# Study guide: a nanobody against a thioredoxin-dependent peroxiredoxin

The target is a thioredoxin-dependent peroxiredoxin, an enzyme that breaks down peroxides; the sequence shown may be one domain of it. The binder is a nanobody. Residues are numbered sequentially along each chain, not by an antibody scheme.

Target sequence: MKMIEQGEKAPDFSAKDQHGNTVSLSDFKGKNIVLYFYPKDNTPGCTKEACNLRDNHAELINKGFVVLGVSPDTEESHQKFAEKFSLPFSLLADPELKIIKAYGAWGEKKMFGKKYEGLLRSTFIINKEGKIEDVIKKVKTDDHANQIFKLYN

Starting nanobody: QVQLAESGGGLVQAGGSLRLSCAASGRGEKILQEGWFRQAPGKERDFVAGITVSDLVTYYADSVKGRFTITRDNYKNTLYLQMDSLKPEDTAVYYCKGLLRDLRTGKESYVWGQGTLVTVSS

Co-folded model of the target and the binder:
Amino acid sequence: MKMIEQGEKAPDFSAKDQHGNTVSLSDFKGKNIVLYFYPKDNTPGCTKEACNLRDNHAELINKGFVVLGVSPDTEESHQKFAEKFSLPFSLLADPELKIIKAYGAWGEKKMFGKKYEGLLRSTFIINKEGKIEDVIKKVKTDDHANQIFKLYN
Amino acid sequence: QVQLAESGGGLVQAGGSLRLSCAASGRGEKILQEGWFRQAPGKERDFVAGITVSDLVTYYADSVKGRFTITRDNYKNTLYLQMDSLKPEDTAVYYCKGLLRDLRTGKESYVWGQGTLVTVSS
């Protein structure tokens, strides 16, 4: 499957966040969205990415962005992760890989020469019209907010 | 430079359990992936299990699925292999392997530990 590209209509989604609320793409009409995909809660890389976005959240909001995270983890896992690290944004539970596959954030990876499929860490910027404005495929987990900010320079 | 040191090998009866450890030490590189390999007498070194350090994603050889569990304690910088329901065919020298990235140059390389012997008696 291929990752959704710049200029395409953002695939629809509807999923529960860590608070049990249903969060849908249509909830954010007229707003810019940072939709980021990460492999697994409470792991070093995913924690760095989430904490980096948390630490820059006020500036992201000031620039007009809503931040949403997506992983295959459950609502319960997201609740613990968000509580532990005081994450101020919604984490969408996608254990059936519906959102992840719709965005093409699932693909081939390697471990010591062995091929397997897994989540491709990525970030999609969805504009106010619901179209993909940008795609970040090479995420810098400890500097991710700056990758997003540079897109406005 | 990062070095790997295995421990926890020994003699165990079939059906028993062992837990192997692989402690990482040193500086200058970031560990991206770690894994366990094993070499039985007269055989090539075979993949057993692997884990990504950043995301803790695991992958297992078919021969050990459901019996072996790979985990990593990132605070202790230590990789583990819990081996349950051991069989005589699991007898081997077990090695840990790391995929490293040099912090200065960004170049990737591999490092091996020295190995720990596991003997499973029938």

All structures and binding outcomes here are computed, not measured: each verdict reflects how a structure prediction model judged the interface.

The modelled site on the target has three parts. One is a strand-and-loop patch, K109 to F112 with K114, K115 and Y116, rich in lysine but also offering M111, F112 and Y116 as greasy or aromatic surface. The second is the stretch P39, K40, T43, P44, G45 and C46. The third is R121.

In the starting model, the binder's CDR2 does much of the work. S54 hydrogen-bonds to target G45 through both backbone and side chain, D55 pairs with R121 and touches P39, L56 covers T43 and P44, V57 meets Y116, and Y59 lies against M111, K114 and Y116. From CDR1, Q33 reaches K110, M111 and F112. Binder residues F37, K97 and Y110 also touch F112, while F47 touches K114.

Each variant below is compared with the incumbent, the best design so far.

## 1. V53W and L56W

Problem: Two CDR2 residues, V53 and L56, both become tryptophan. Are V53W and L56W together predicted to weaken the interaction between the binder and the target?

Solution: Yes, the predicted interaction weakens greatly, and the incumbent stays. L56 packs on target T43 and P44, with V53 just reaching P44. The variant has no reliably placed interface. Two bulky rings may be too large for this spot, though the pair cannot show which change matters more.

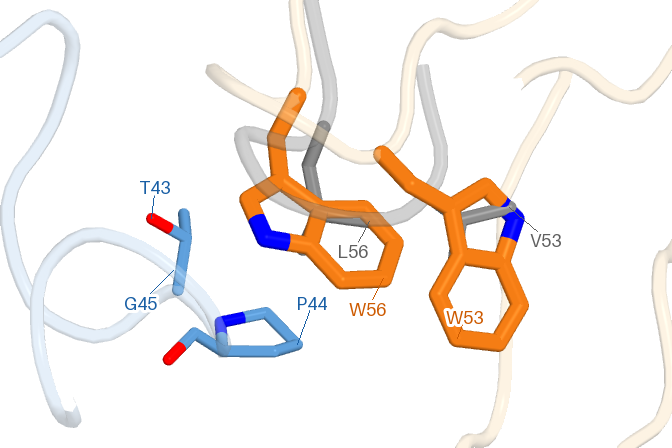
L56W and V53W laid onto the earlier design's pose, near target T43, P44 and G45, with the old side chains gray, the new ones orange and the target's residues blue. These views use one predicted model apiece and draw its polar contacts as dashes; only those that persist from model to model count as bonds in the text.

## 2. G50S and S54R

Problem: Also in CDR2, G50 gains a small polar side chain and S54 a long, positive one. What do G50S and S54R do to predicted binding?

Solution: They weaken it severely, so the incumbent is kept. S54 holds target G45 by backbone and side-chain hydrogen bonds, while G50 only grazes M111. The model no longer places the binder dependably. Arginine's positive charge near target R121 is a plausible problem, but the G50 change is not separated from it.

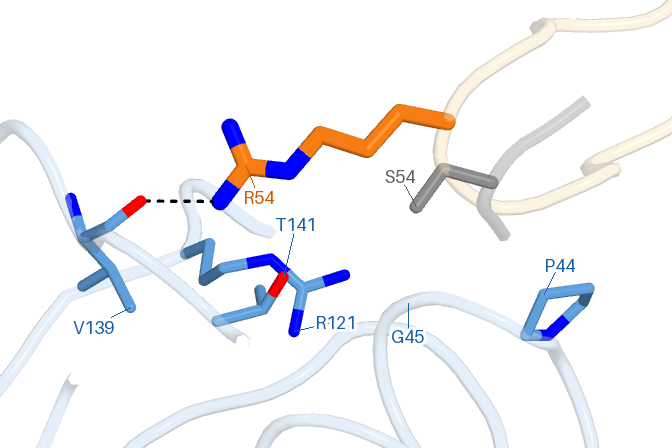
S54R beside target P44, G45, R121, V139 and T141.

## 3. G50K

Problem: G50 is changed alone this time, to lysine. Would the G50K variant be expected to bind the target less well than the incumbent?

Solution: Yes, much less well, and the incumbent is unchanged. Glycine makes only a marginal contact with target M111, yet replacing it leaves the model without a trustworthy arrangement. Lysine adds both bulk and positive charge beside a lysine-rich patch, and either could plausibly explain the loss.

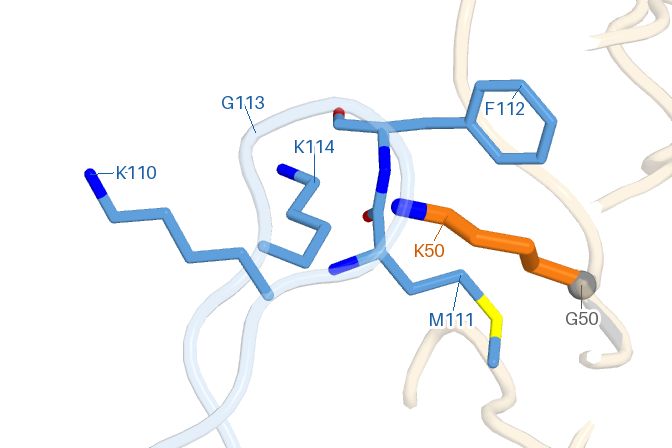
G50K laid onto the earlier design's pose, near target K110, M111, F112, G113 and K114.

## 4. D55W

Problem: CDR2 residue D55 swaps its acid for a large aromatic ring. Is D55W predicted to weaken the interaction between the binder and the target?

Solution: Yes, by a wide margin, and the incumbent remains. D55 forms a salt bridge with target R121 and packs on P39. Tryptophan cannot supply the negative charge, which probably contributes to the failure; its size may also matter. No dependable set of new contacts emerges.

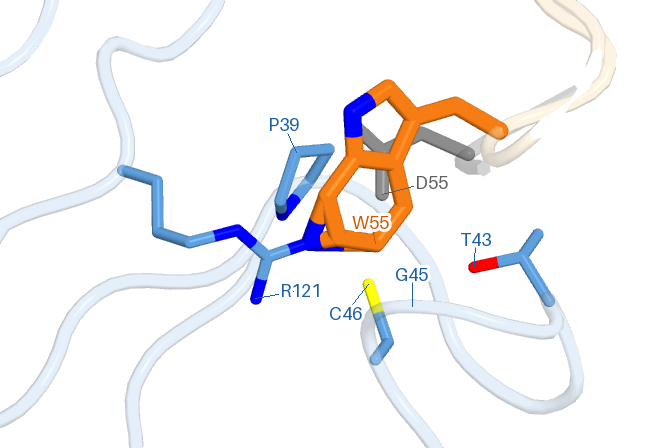
D55W beside target P39, T43, G45, C46 and R121.

## 5. G50Y and S54Y

Problem: Both G50 and S54 become tyrosine. What do G50Y and S54Y do to predicted binding?

Solution: They weaken it drastically; the incumbent holds its place. The starting contacts are S54's hydrogen bonds to target G45 and G50's faint touch on M111. With two tyrosines, the predicted interface is too uncertain to read. Added bulk is a likely cause, but the two changes are tested only together.

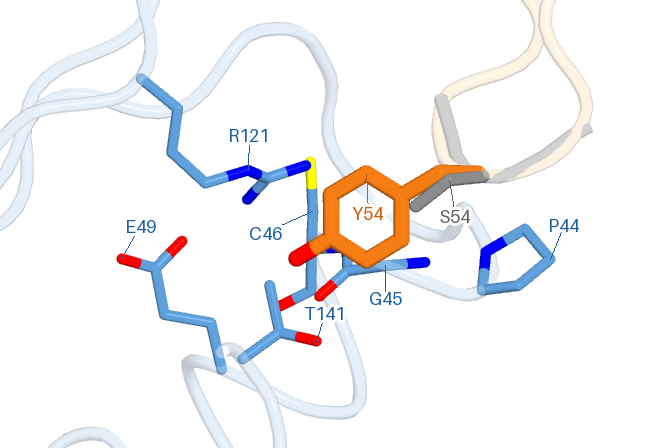
S54Y laid onto the earlier design's pose, near target P44, G45, C46, E49, R121 and T141.

## 6. S54H and K97V

Problem: S54 in CDR2 becomes histidine, while K97 in CDR3 loses its charge to valine. Would this variant be expected to bind the target less well than the incumbent?

Solution: No, about as well, so the incumbent is retained. H54 keeps the backbone hydrogen bond to target G45 and packs on that residue, though the side-chain hydrogen bond goes. V97 still packs on F112, as K97 did. The preserved contacts probably explain the small net effect.

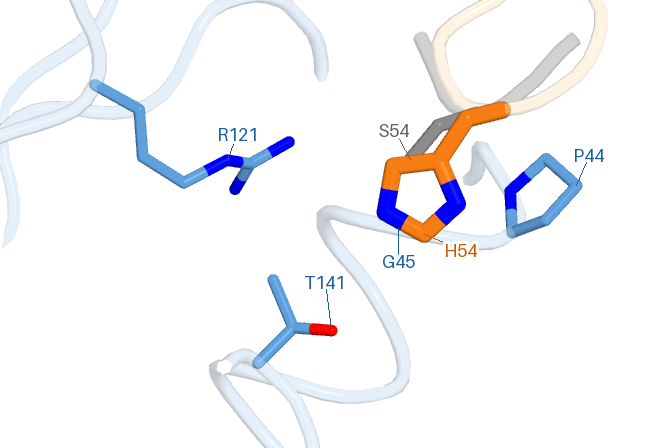
S54H beside target P44, G45, R121 and T141.

## 7. G35Q

Problem: G35 sits in CDR1, near target F112. Is G35Q predicted to weaken the interaction between the binder and the target?

Solution: Yes, very strongly, and the incumbent stays. G35 itself has only a slight contact with F112, so little direct contact is at stake. Even so, the variant yields no credible interface. The likeliest reading is that there is no room for a longer side chain here.

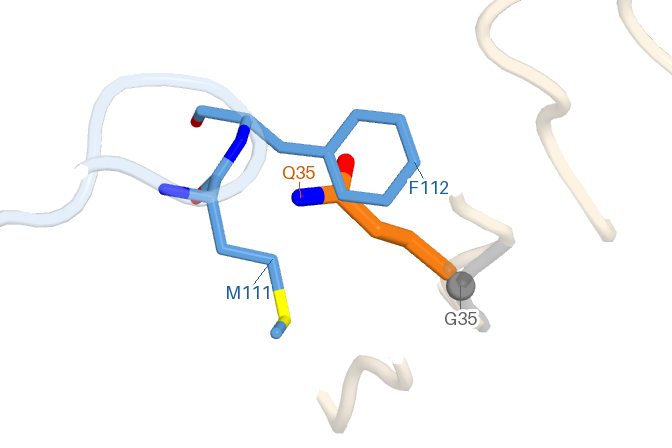
G35Q laid onto the earlier design's pose, near target M111 and F112.

## 8. G35P

Problem: The same CDR1 glycine becomes proline, a rigid residue. What does G35P do to predicted binding?

Solution: It weakens binding heavily, leaving the incumbent in place. Again, a residue that merely brushes target F112 proves costly to replace, and the model cannot settle the binder on its site. Proline lacks glycine's flexibility and adds bulk, either of which may disturb the loop.

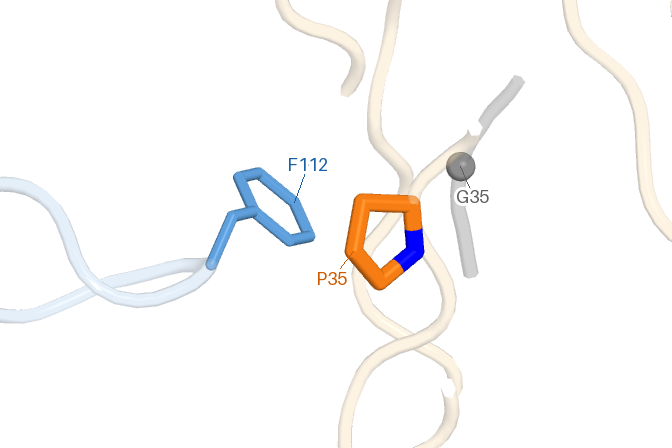
G35P beside target F112.

## 9. Q33F and Y59G

Problem: Q33 in CDR1 trades its polar side chain for an aromatic one, and Y59 in CDR2 loses its side chain altogether. Would this variant be expected to bind the target less well than the incumbent?

Solution: Yes, far less well; the incumbent survives. Q33's side chain hydrogen-bonds to the backbone of target K110, and Y59 covers M111, K114 and Y116. Phenylalanine cannot make that hydrogen bond and glycine cannot provide that surface. Both losses may contribute, in unknown shares, to an interface the model cannot define.

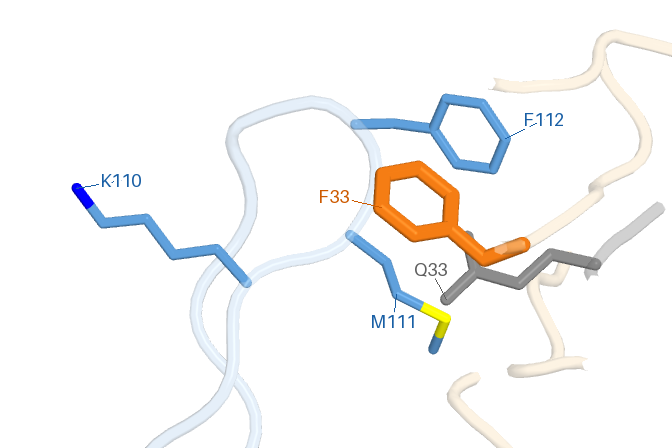
Q33F beside target K110, M111 and F112.

## 10. V53I

Problem: V53 in CDR2 grows slightly, to isoleucine. Is V53I predicted to weaken the interaction between the binder and the target?

Solution: No, the predicted interaction is essentially unaffected, and the incumbent is kept. I53 makes the same marginal contact with target P44 as V53. L56 no longer packs on T43, without a visible penalty. The two side chains are similar in size and greasiness, consistent with the flat result.

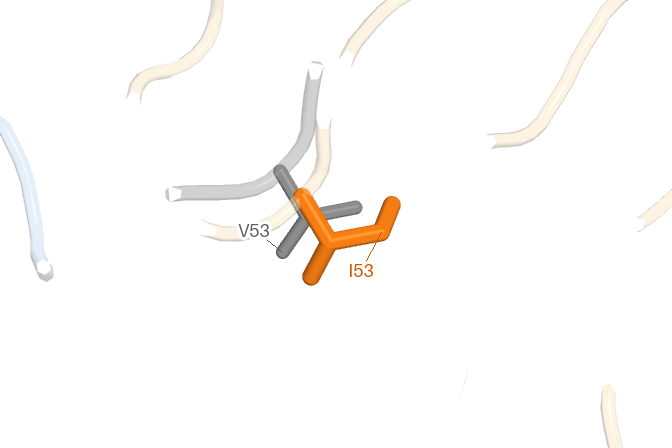
V53I in close-up, with no target residue close enough to be drawn.

## 11. S54E and L56M

Problem: S54 gains a negative charge, and L56 becomes the more flexible methionine. What do S54E and L56M do to predicted binding?

Solution: They strengthen it, and this variant becomes the new incumbent. E54 keeps the backbone hydrogen bond to target G45, packs there, and adds a salt bridge with K48 and a hydrogen bond to T141. M56 still packs on T43 but not P44. The added charge pairing is a plausible benefit, though the changes came together.

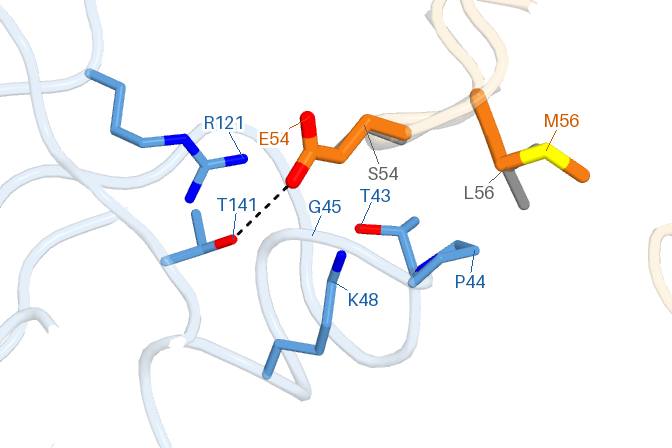
S54E and L56M beside target T43, P44, G45, K48, R121 and T141.

## 12. Y110Q

Problem: Y110, a CDR3 aromatic lying against target F112, becomes polar glutamine. Would the Y110Q variant be expected to bind the target less well than the incumbent?

Solution: No, about as well, so the incumbent is unchanged. Q110 has no lasting contact with the target, but binder L99 now packs on F112. That replacement contact may compensate for the lost ring.

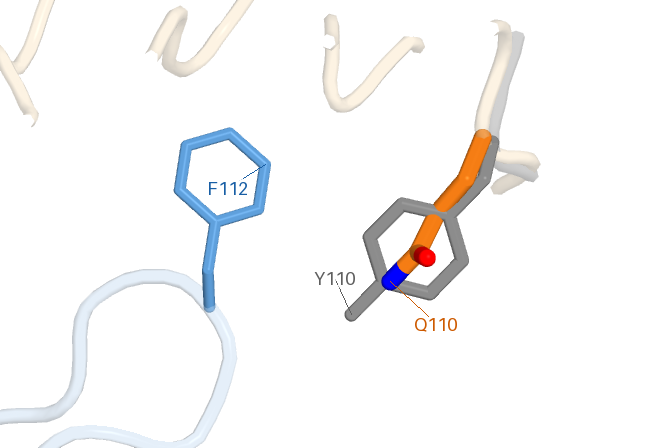
Y110Q beside target F112.

## 13. V57H

Problem: V57 in CDR2 packs on target Y116 and becomes histidine. Is V57H predicted to weaken the interaction between the binder and the target?

Solution: No, the predicted interaction tightens, and V57H is carried forward in the new incumbent. H57 still packs on Y116, now with an aromatic ring that may suit tyrosine better. Elsewhere, binder D55 gains a salt bridge with target K109.

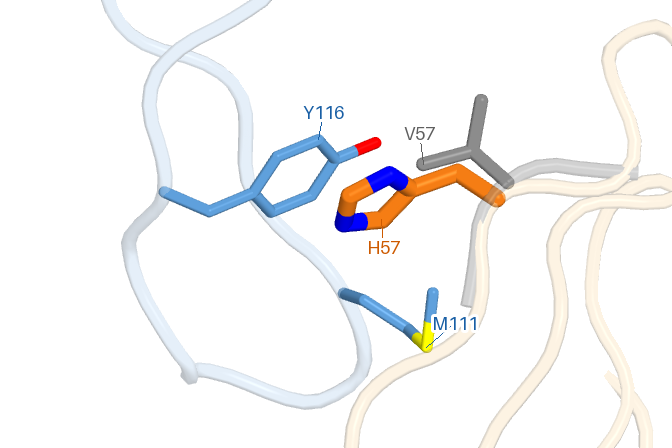
V57H beside target M111 and Y116.

## 14. D55P and H57P

Problem: Two CDR2 positions, D55 and the newly acquired H57, both become proline. What do D55P and H57P do to predicted binding?

Solution: They weaken it profoundly, and the incumbent stands. D55 had packed on target P39 and paired with K109, while H57 had packed on Y116. Proline offers neither the acid nor the aromatic ring, a likely part of the loss. No firm interface remains, and the two effects cannot be divided.

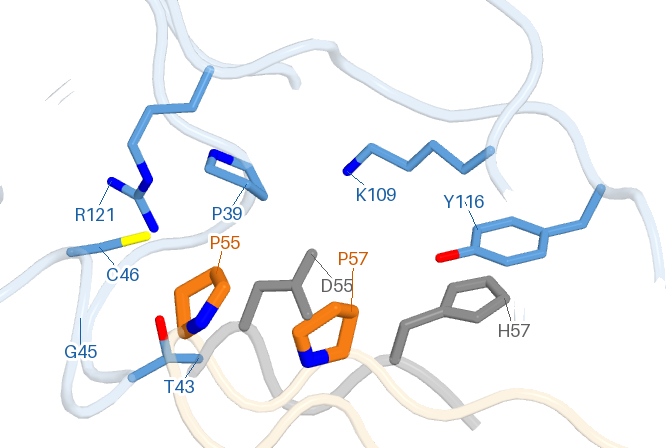
D55P and H57P beside target P39, T43, G45, C46, K109, Y116 and R121.

## 15. I51F and E54K

Problem: I51 in CDR2 becomes a larger aromatic, and E54 reverses its charge. Would this variant be expected to bind the target less well than the incumbent?

Solution: Yes, less well, and the incumbent remains. K54 keeps the backbone hydrogen bond and packing at target G45 and also touches T141, but its positive charge lies near R121. That repulsion is a reasonable explanation. F51 only skims M111, as I51 did, though its share is untested.

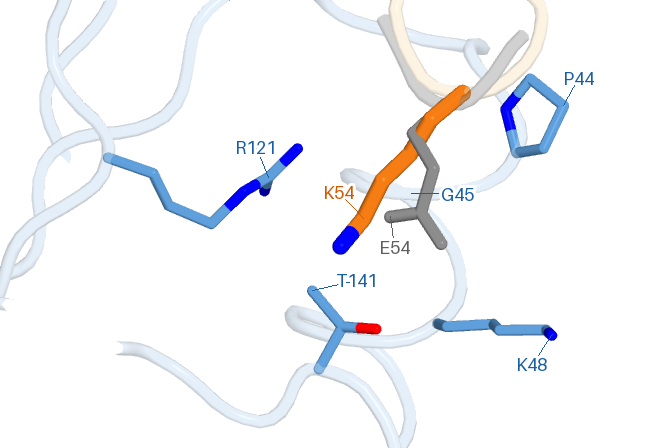
E54K beside target P44, G45, K48, R121 and T141.

## 16. Q33E

Problem: Q33 in CDR1 becomes glutamate, similar in size but negatively charged. Is Q33E predicted to weaken the interaction between the binder and the target?

Solution: No, there is essentially no predicted change, and the incumbent is retained. E33 still packs on target M111 and F112, while its side-chain hydrogen bond moves from the backbone of K110 to that of F112. Binder T52 also gains contact with M111. Similar size and retained polarity fit the steady result.

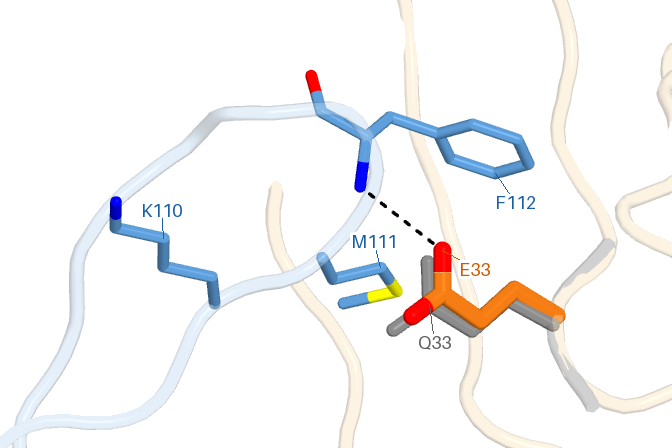
Q33E beside target K110, M111 and F112.

## 17. Q33P

Problem: Q33 now becomes proline. What does Q33P do to predicted binding?

Solution: It weakens binding greatly, so the incumbent is kept. P33 has no sustained target contact, and E54 loses its backbone hydrogen bond and packing at G45. New contacts from binder E34 to F112 and from T52 to M111 and Y116 do not rescue it. Proline's missing polar side chain is one likely reason.

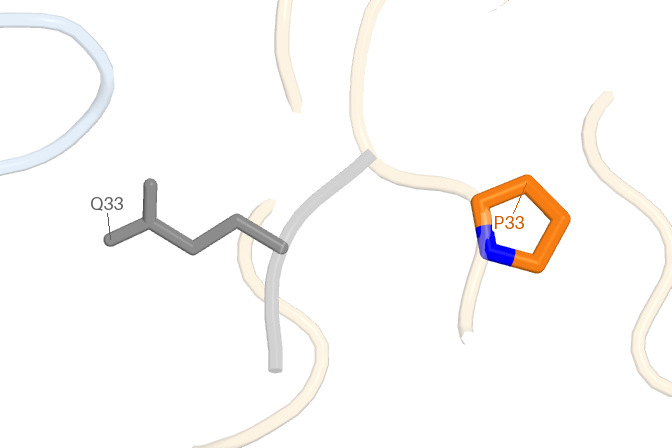
Q33P with the old binder laid onto the new pose, where no target residue is close enough to be drawn.

## 18. E34M and E54D

Problem: E34 in CDR1 becomes neutral methionine, and E54 in CDR2 shortens to aspartate. Would this variant be expected to bind the target less well than the incumbent?

Solution: No, it would be expected to bind better, and it replaces the incumbent. D54 preserves the backbone hydrogen bond and packing at target G45; M34 still barely meets F112. Binder K30 is no longer close to the like-charged K48. These small differences don't clearly explain the gain, nor show which change earns it.

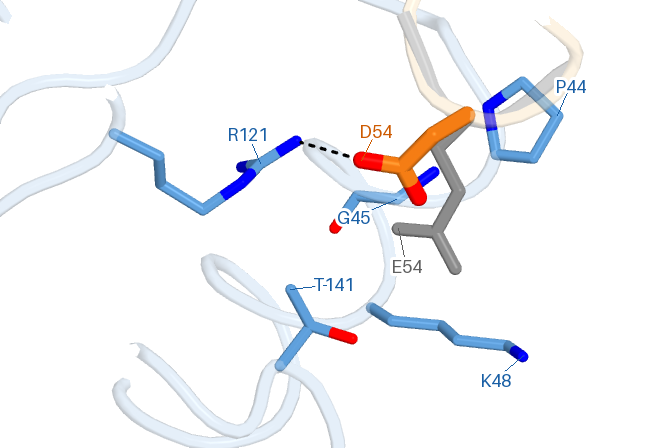
E54D beside target P44, G45, K48, R121 and T141.

## The design that comes out on top

The overall best is the last variant, carrying E34M, S54D, L56M and V57H relative to the start. It is predicted to bind far better than the starting design, with a confidently modelled interface.

Final nanobody: QVQLAESGGGLVQAGGSLRLSCAASGRGEKILQMGWFRQAPGKERDFVAGITVDDMHTYYADSVKGRFTITRDNYKNTLYLQMDSLKPEDTAVYYCKGLLRDLRTGKESYVWGQGTLVTVSS

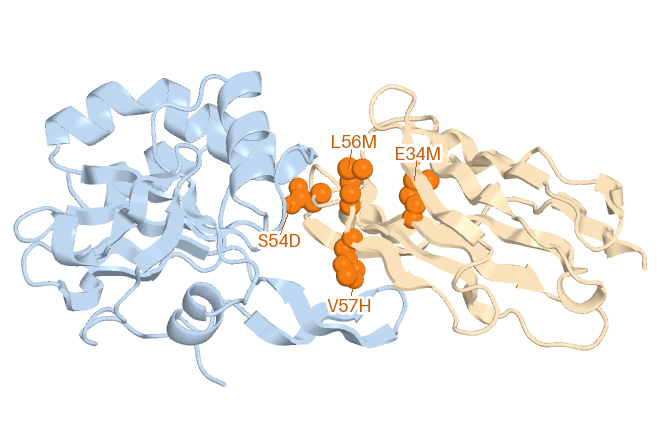
The whole final complex, with the target pale blue, the binder pale orange and the side chains that differ from the start shown as orange spheres.

## What this target wants from a binder

The predictions favor a CDR2 that fits closely and carries negative charge. At 54, a backbone hydrogen bond to target G45 recurs in the successful models. Acidic side chains appear in both improved variants that alter this position, while arginine and lysine appear in losing ones, always alongside another change. At 55, aspartate is favored: it can pair with R121 or K109, and neither tryptophan nor proline is tolerated in the variants tried.

Position 56 suits a flexible, greasy residue against T43 and P44; methionine works in a winning pair, tryptophan sits in a losing one. At 57, histidine against Y116 is the clearest single gain. Y59 is worth keeping for its broad contact with M111, K114 and Y116, although its loss is tested only together with Q33F.

In CDR1, position 33 favors a polar side chain that reaches the backbone of K110 or F112: glutamine and glutamate both serve, while proline does not. Around F112, the CDR3 contacts look more forgiving, since Y110Q alone and K97V in a pair cost little.

Finally, the predictions advise leaving the glycines at 35 and 50 alone. They contribute little contact, yet every variant that replaces either one fails badly. Bulk at tight positions, proline in the binding loops and extra positive charge facing this lysine- and arginine-bearing surface are the main things to avoid.